# Nanobody substitutions against a CoA-binding domain-containing protein

The target, a CoA-binding domain-containing protein from Pseudomonadota: MGKGNAEMVIGLRRDPGFGPVVMVGMGGILIEVQKDVVFHRAPVSESEAARMLDQLKSKQILNGVRGAPPVDRAALCRMIAAVSRFGAASGDWLQELDLNPVLAGPDGAIAVDCLLISDS

The starting nanobody (both chains are numbered sequentially): QVKLEESGGGLVQAGGSLRLSCAASGRTSNLDAFGWFRQTPGKERELVAAILDAVGVTHYADSVKGRFTISRDNAKSTVYLQMNSLKPEDTAVYYCAALDDRGYFNYWGPGTQVTVSS

Modelled complex:
């Protein structure tokens, strides 16, 4: 039995009208083709992050498919909240942060790669 | 109840290196992000480096990129700033700060002086 991982994207954008906005989506082609993404003003609490996950079109993947165990939702929500707080605190210097992919599984969530765009 | 305390400052010649440490104590389990700031006389405090440890993200001010490295020892709740190739312009009081649960840097250490002589 290999590890069951869901690939996800967690992002932060600075919106001209709303300020920092956190985003979570399902990874890979799903986010671009099916627009399986949820946005919220940053910062978010862990409970608000949980509600964001419940709005994803493919949310059932997080519960495990075909014998895979569920992802650690608490760890994933902690990551989303932490990213959102970082974005809220960054002021003008952080324009975009993109964690892609985030591998979410029963043992936690790990950001495998990141892109950070800043203005000084 | 979070307490931050810097150490490792001092006098160093240009081109030298220093490593600053920031020990965090108290209820540190909720601290996900830290920053190093510095302040020179007559100027506003500026961000030098920031780390969001849970996801491995770091950010540096342009003036220190390639010379300074922020890191964290997860086991000891200690944040470091490795400062290489120091210049007289790096002379400042350096402060460690941590984010609160609302996304503000509200936890601060008392600061440690770094003086770089030519």
């Amino acid at each position: 039995m290999g590890k069951g991982n869901a690939e996800m994207v967690i992002g932060l954008r600075r919106d001209p009208g709303f300020g920092p906005v956190v985003m979570v989506g399902m990874g890979g082609i799903l986010i671009e083709v099916q627009k399986d993404v949820v946005f919220h003003r940053a910062p978010v609490s862990e409970s608000e992050a949980a509600r964001m996950l419940d709005q994803l079109k493919s949310k059932q993947i997080l519960n495990g498919v075909r014998g895979a165990p569920p992802v650690d939702r608490a760890a994933l929500c902690r990551m989303i909240a932490a990213v959102s707080r970082f974005g809220a605190a960054s002021g003008d210097w952080l324009q975009e942060l993109d964690l892609n992919p985030v591998l979410a599984g029963p043992d936690g969530a790990i950001a495998v790669d990141c892109l950070l765009i800043s203005d000084s | 109840q979070v307490k931050l305390e810097e150490s490792g400052g001092g006098l160093v010649q240009a081109g030298g290196s220093l490593r600053l440490s920031c020990a965090a104590s108290g209820r540190t389990s909720n601290l996900d992000a830290f920053g190093w700031f510095r302040q020179t006389p007559g100027k506003e405090r500026e961000l030098v480096a920031a780390i969001l440890d849970a996801v491995g993200v770091t950010h540096y001010a342009d003036s220190v990129k390639g010379r300074f490295t922020i890191s964290r020892d997860n086991a000891k709740s200690t944040v470091y700033l490795q400062m290489n190739s120091l210049k007289p312009e790096d002379t400042a009081v350096y402060y460690c700060a941590a984010l609160d649960d609302r996304g503000y840097f509200n936890y601060w250490g008392p600061g440690t002086q770094v003086t770089v002589s030519s």

None of these binders has been made or tested; all structures and binding effects are predictions.

## Round 1

In the starting design, our first reference, A50 (CDR2) touches target F86, and L99 (CDR3) meets target R85 and A89. Which way does A50->Q/L99->P move binding?

Downward, by prediction. Q50 adds a hydrogen bond to target S90, but P99 loses R85. Lost packing or proline's backbone constraint may outweigh the new bond.

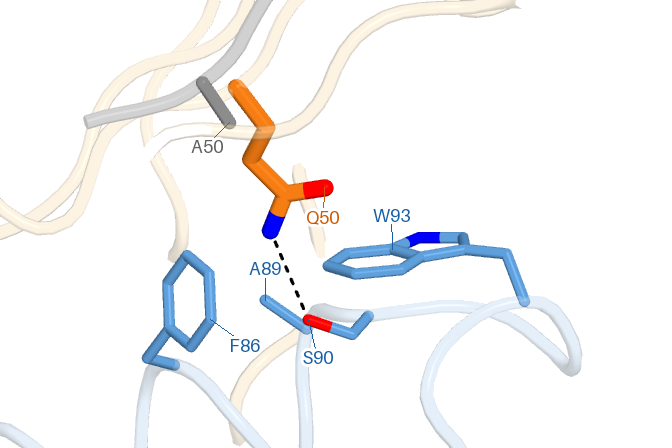
A50->Q near target F86, A89, S90 and W93, with the old side chain gray, the new orange and the target blue. Dashes in these pictures mark polar contacts in a single prediction; a bond that most other predictions lack is treated as absent in the text.

## Round 2

Binder D32 (CDR1) touches target A82 and forms a salt bridge with R85; binder G103 (CDR3) hydrogen-bonds to target A89, backbone to backbone. Is D32->S/G103->M good or bad news?

Bad: predicted binding suffers greatly, and no reliable placement emerges. Serine lacks the charge, and methionine may crowd the backbone pairing.

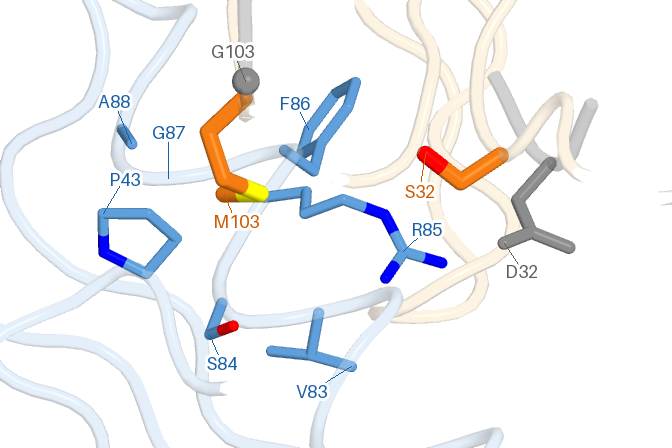
D32->S/G103->M laid onto the reference pose, near target P43, R85, F86 and A88.

## Round 3

Binder V57 (CDR2) contacts target F86, L97 and C114, while F105 (CDR3) rests on target A89. Is V57->F/F105->K tighter or looser?

Far looser, by prediction. The nanobody docks differently, with F57 on target D113 and C114, and K105 only grazing A89. Excess bulk at 57 or the missing ring at 105 could be responsible.

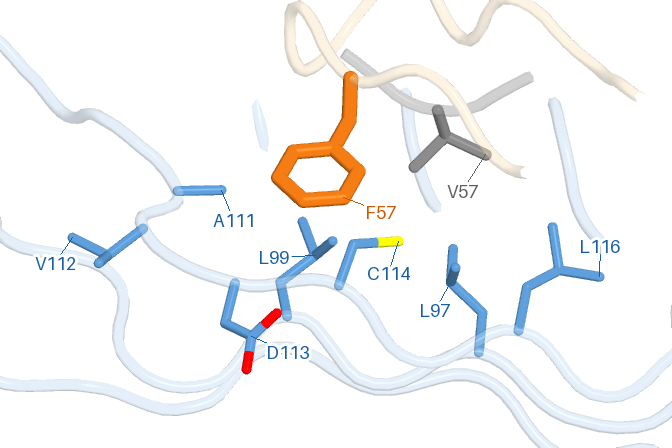
V57->F near target L97, D113, C114 and L116.

## Round 4

Binder R102 (CDR3) brushes target P43 and R85, and F105 covers target A89. In which direction does R102->G/F105->L take binding?

Steeply downward in the model, with no trustworthy docking. Glycine may loosen the loop, or leucine may replace the ring poorly.

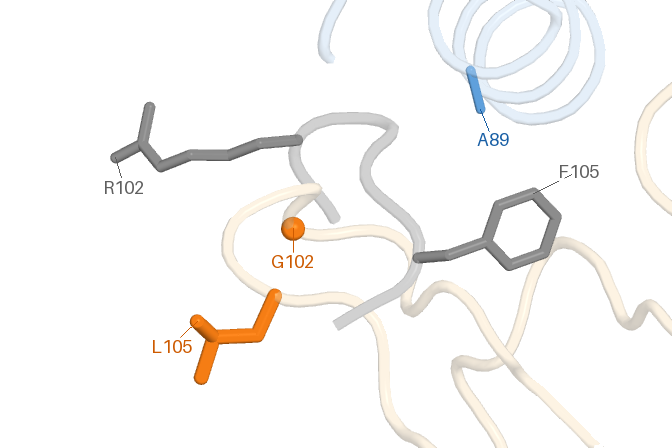
R102->G/F105->L laid onto the reference pose, near target A89.

## Round 5

Binder V55 (CDR2) nestles against the target's M79, L99 and A111, and D32 pairs with target R85. What news does D32->G/V55->L bring?

Very bad news for predicted binding, and the placement is uncertain. The salt bridge is again removed, although leucine might also overfill its hydrophobic niche.

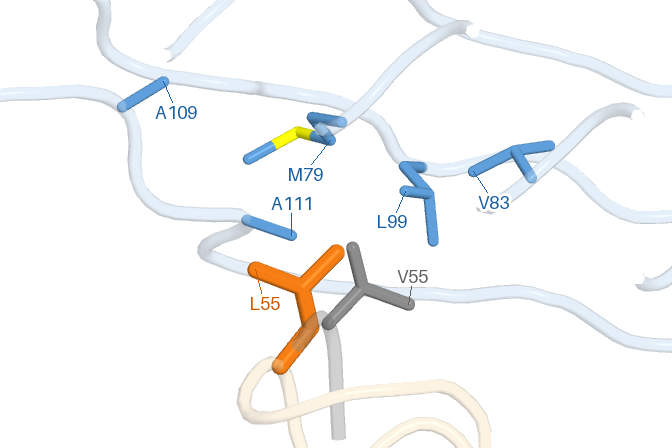
V55->L near target M79, V83, L99 and A111.

## Round 6

In CDR2, A54 has no lasting target contact and T58 skims target L116. Does A54->I/T58->A tighten or loosen binding?

It tightens predicted binding and becomes the reference. I54 reaches target R78 and M79, A58 still skims L116, and binder D32 gains a salt bridge to R78. Added hydrophobic packing is a plausible cause, though neither substitution is isolated.

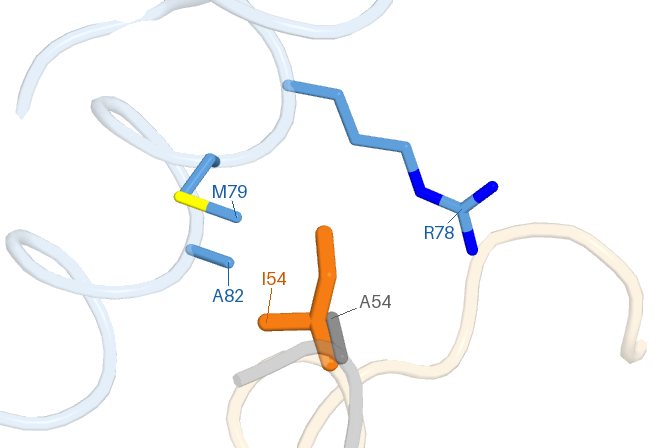
A54->I near target R78, M79 and A82.

## Round 7

Binder A33 (CDR1) now touches target F86, while Y104 (CDR3) makes no consistent contact. Which way does binding go with A33->T/Y104->E?

Upward, by prediction, and this becomes the reference. T33 stays on F86 and E104 remains unengaged. Binder V57 regains F86, lost in round 6, while A50 leaves it and D32 releases target R78. Threonine may fit F86 better, but these mixed changes settle little.

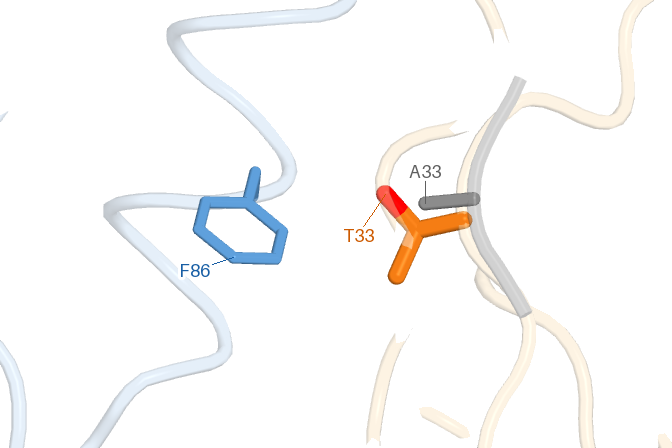
A33->T beside target F86.

## Round 8

Binder D32 holds target A82 and R85, and T33 adjoins target F86. Is D32->F/T33->I welcome or unwelcome news?

Unwelcome: predicted binding falls sharply. F32 lies against target R78 and A82, and I33 spans A82, R85 and F86. This extra packing apparently cannot replace the salt bridge, which all three D32 variants sacrifice.

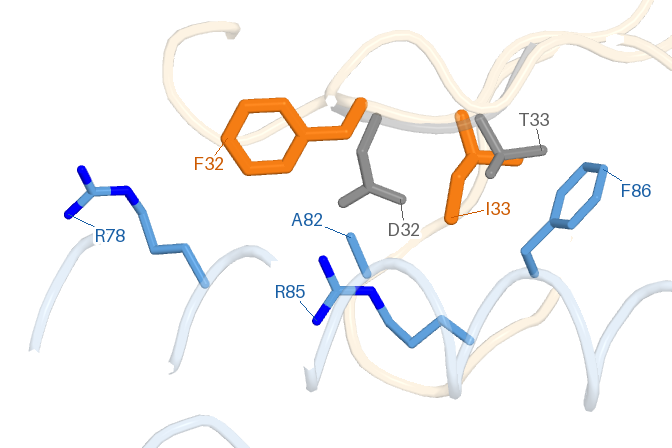
D32->F/T33->I near target R78, A82, R85 and F86.

## Round 9

Binder T33 meets target F86, and F105 meets target A89. Is T33->A/F105->Y a tighter or looser binder?

Neither; predicted affinity roughly matches the reference, which stays. A33 only grazes F86, but binder A50 regains it, and Y105 keeps A89. Given the lysine and leucine variants, an aromatic ring at 105 seems useful.

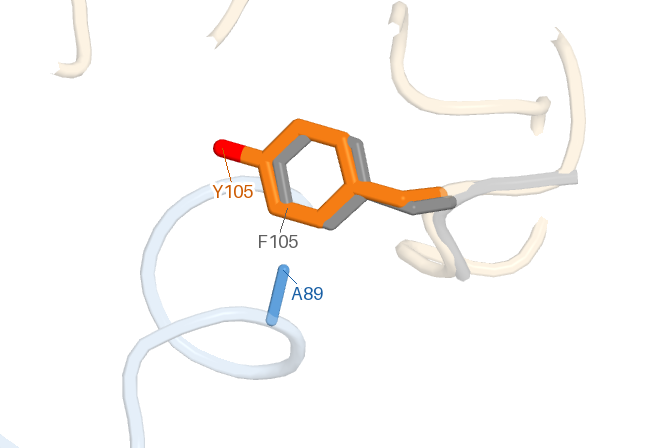
F105->Y beside target A89.

## Round 10

Binder L99 leans on target R85 and A89, while G103 now lightly touches those two and A88. Where does L99->I/G103->Q send binding?

Far downward, by prediction. I99 keeps only A89, which Q103 just brushes. As with methionine, a side chain at 103 may keep the loop from settling against the helix.

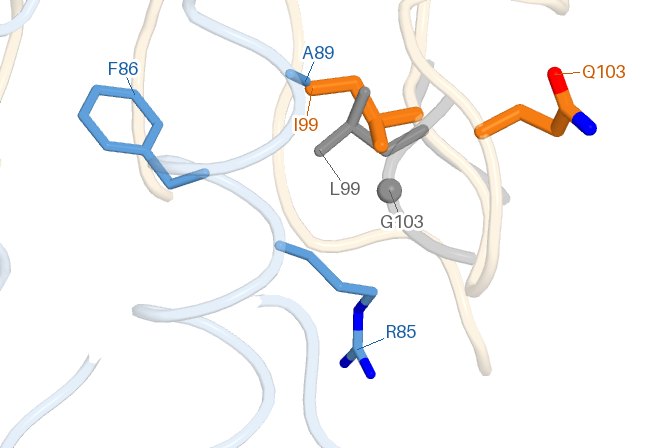
L99->I/G103->Q near target R85, F86 and A89.

## Round 11

Binder L52 (CDR2) covers target A82, V83 and F86; V57 touches target F86 and L116. Is L52->Q/V57->M good or bad for binding?

Very bad, the model predicts. Q52 retains only F86, while M57 contacts F86, L97 and C114. A polar amide probably suits this hydrophobic patch poorly, and 57 may again be too large.

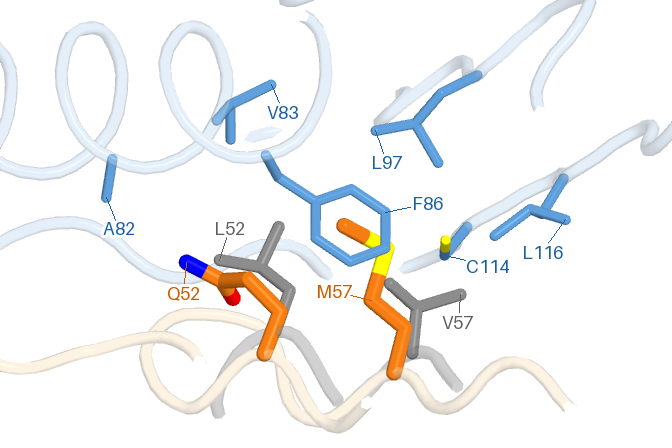
L52->Q/V57->M near target A82, V83, F86, L97, C114 and L116.

## Round 12

Binder T33 sits against target F86, and D53 (CDR2) has no stable target contact. Does T33->A/D53->E bind more tightly or loosely?

More loosely, by prediction. A33 keeps F86 and E53 gains nothing, so their contacts offer no explanation. Since round 9 tolerates A33, glutamate may be disturbing the shape of CDR2.

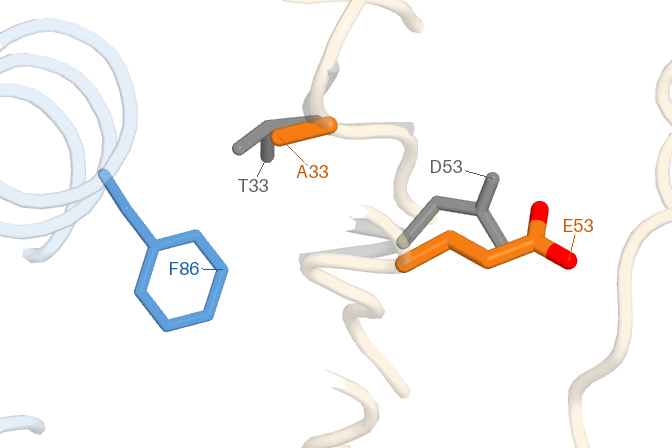
T33->A/D53->E, with target F86 drawn.

## Round 13

Binder A58 skims target L116, and binder L99 contacts target R85 and A89. In which direction does A58->M/L99->Q shift binding?

Predicted binding deteriorates. M58 still only skims L116, while Q99 keeps A89 and hydrogen-bonds to the backbone of R85. Binder I54 loses target M79, and binder H59 loses its hydrogen bond to target S118. The new bond may not repay burying a polar group.

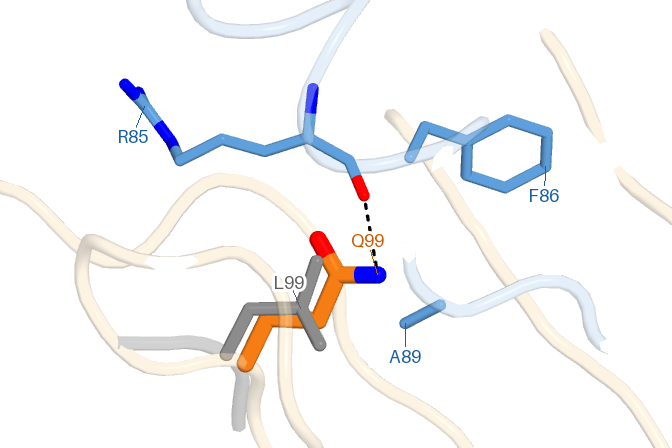
L99->Q near target R85, F86 and A89.

## Round 14

Binder L99 again starts on target R85 and A89, with R102 brushing target P43 and R85. What is the news for L99->I/R102->Y?

Neutral: predicted binding hardly moves, and the reference stays. I99 holds R85, and Y102 grazes P43 and A88. Position 102 seems peripheral, and the tolerance of I99 points toward Q103 as the trouble in round 10.

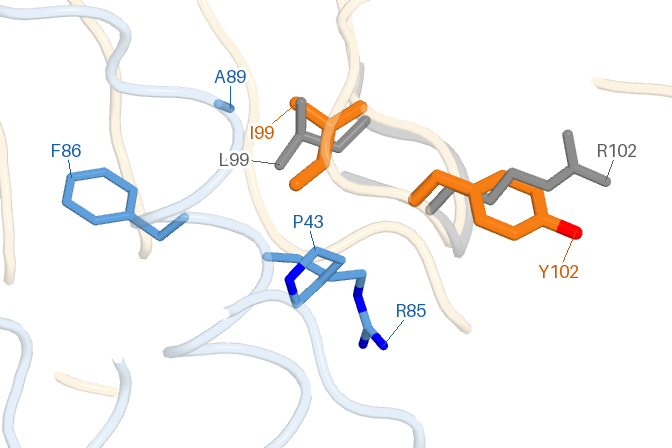
L99->I/R102->Y near target P43, R85, F86 and A89.

## Round 15

Binder E104 has no persistent target contact, whereas L99 meets target R85 and A89. Is L99->I/E104->Y tighter or looser?

Neither; expected affinity is about that of the reference, which is kept. I99 contacts R85, and Y104 stays unengaged. The charge at 104 therefore seems to matter little.

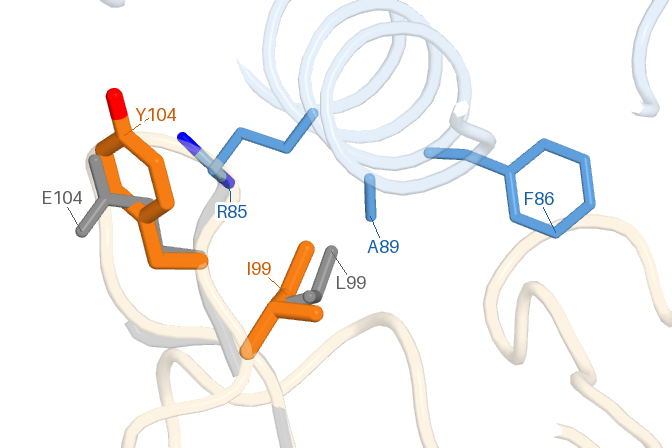
L99->I/E104->Y, with target R85, F86 and A89 drawn.

## Round 16

Binder I54 rests on target M79, and G103 grazes target R85, A88 and A89. Which way does I54->F/G103->P move binding?

Downward in the prediction. F54 adds target A82, and P103 presses against P43, R85, A88 and A89. However, proline lacks a backbone NH and restricts the loop, which may cost more than the packing earns.

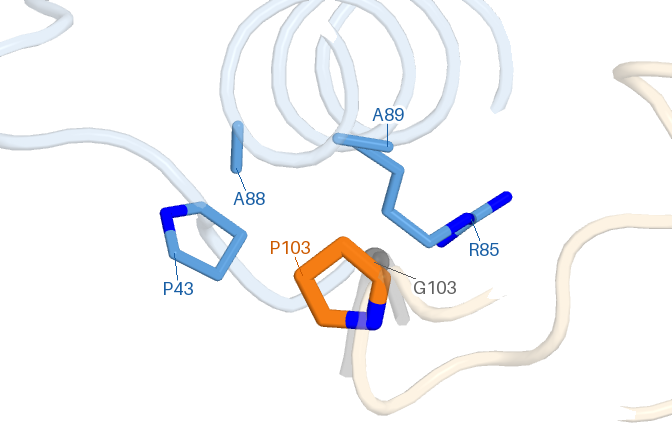
G103->P near target P43, R85, A88 and A89.

## Round 17

Binder V57 contacts target F86 and L116, and binder L99 contacts target R85 and A89. Is V57->A/L99->V good or bad news?

Good: predicted binding rises, making this the reference. A57 lightly touches F86, L97, C114 and L116, and V99 keeps A89. Binder A50 gains target W93, and H59 settles against target S118. Smaller side chains may let the surfaces seat better, though the credit cannot be divided.

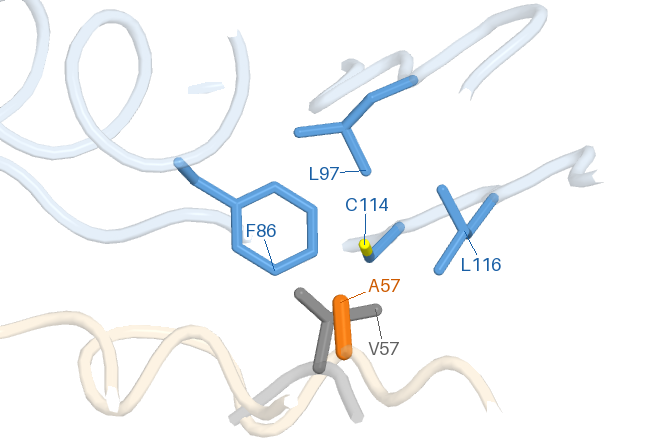
V57->A near target F86, L97, C114 and L116.

## What the target wants

The best design carries the substitutions of rounds 6, 7 and 17: QVKLEESGGGLVQAGGSLRLSCAASGRTSNLDTFGWFRQTPGKERELVAAILDIVGAAHYADSVKGRFTISRDNAKSTVYLQMNSLKPEDTAVYYCAAVDDRGEFNYWGPGTQVTVSS

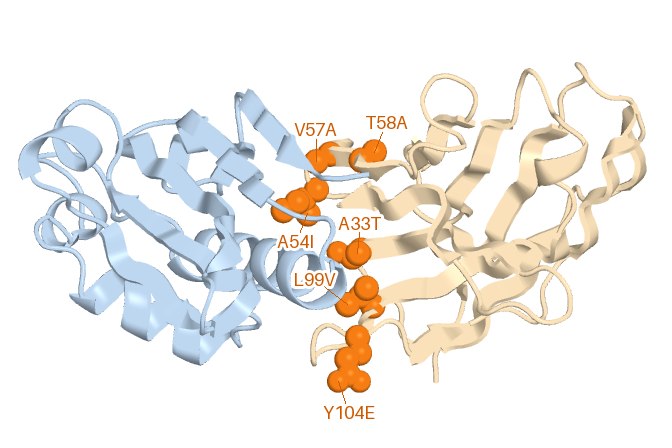
The final complex, with the target pale blue, the binder pale orange and side chains that differ from the start as orange spheres.

This design is predicted to bind far better than the start, with a confidently modelled interface. Because substitutions come in pairs, preferences at single positions are inferences.

Along the target's helix, the predictions favor an acidic binder D32 opposite R85, with hydrophobic I54 on M79 and L52 on V83 and F86. A small residue at binder 33, threonine here, also meets F86. Around target A89, they favor a compact aliphatic residue at 99, glycine at 103 for the backbone hydrogen bond, and an aromatic ring at 105.

Against the target's strands, they favor modest side chains: binder V55 on target L99 and C114, and alanine at 57. Binder L47, A50 and H59 gather around target W93, while H59 and D62 hydrogen-bond to target S118 and S120, respectively.

The predictions discourage removing the charge at 32, enlarging 55 or 57, putting polar residues at 52 or 99, replacing G103 and losing the ring at 105. Extra contacts alone do not ensure better predicted binding.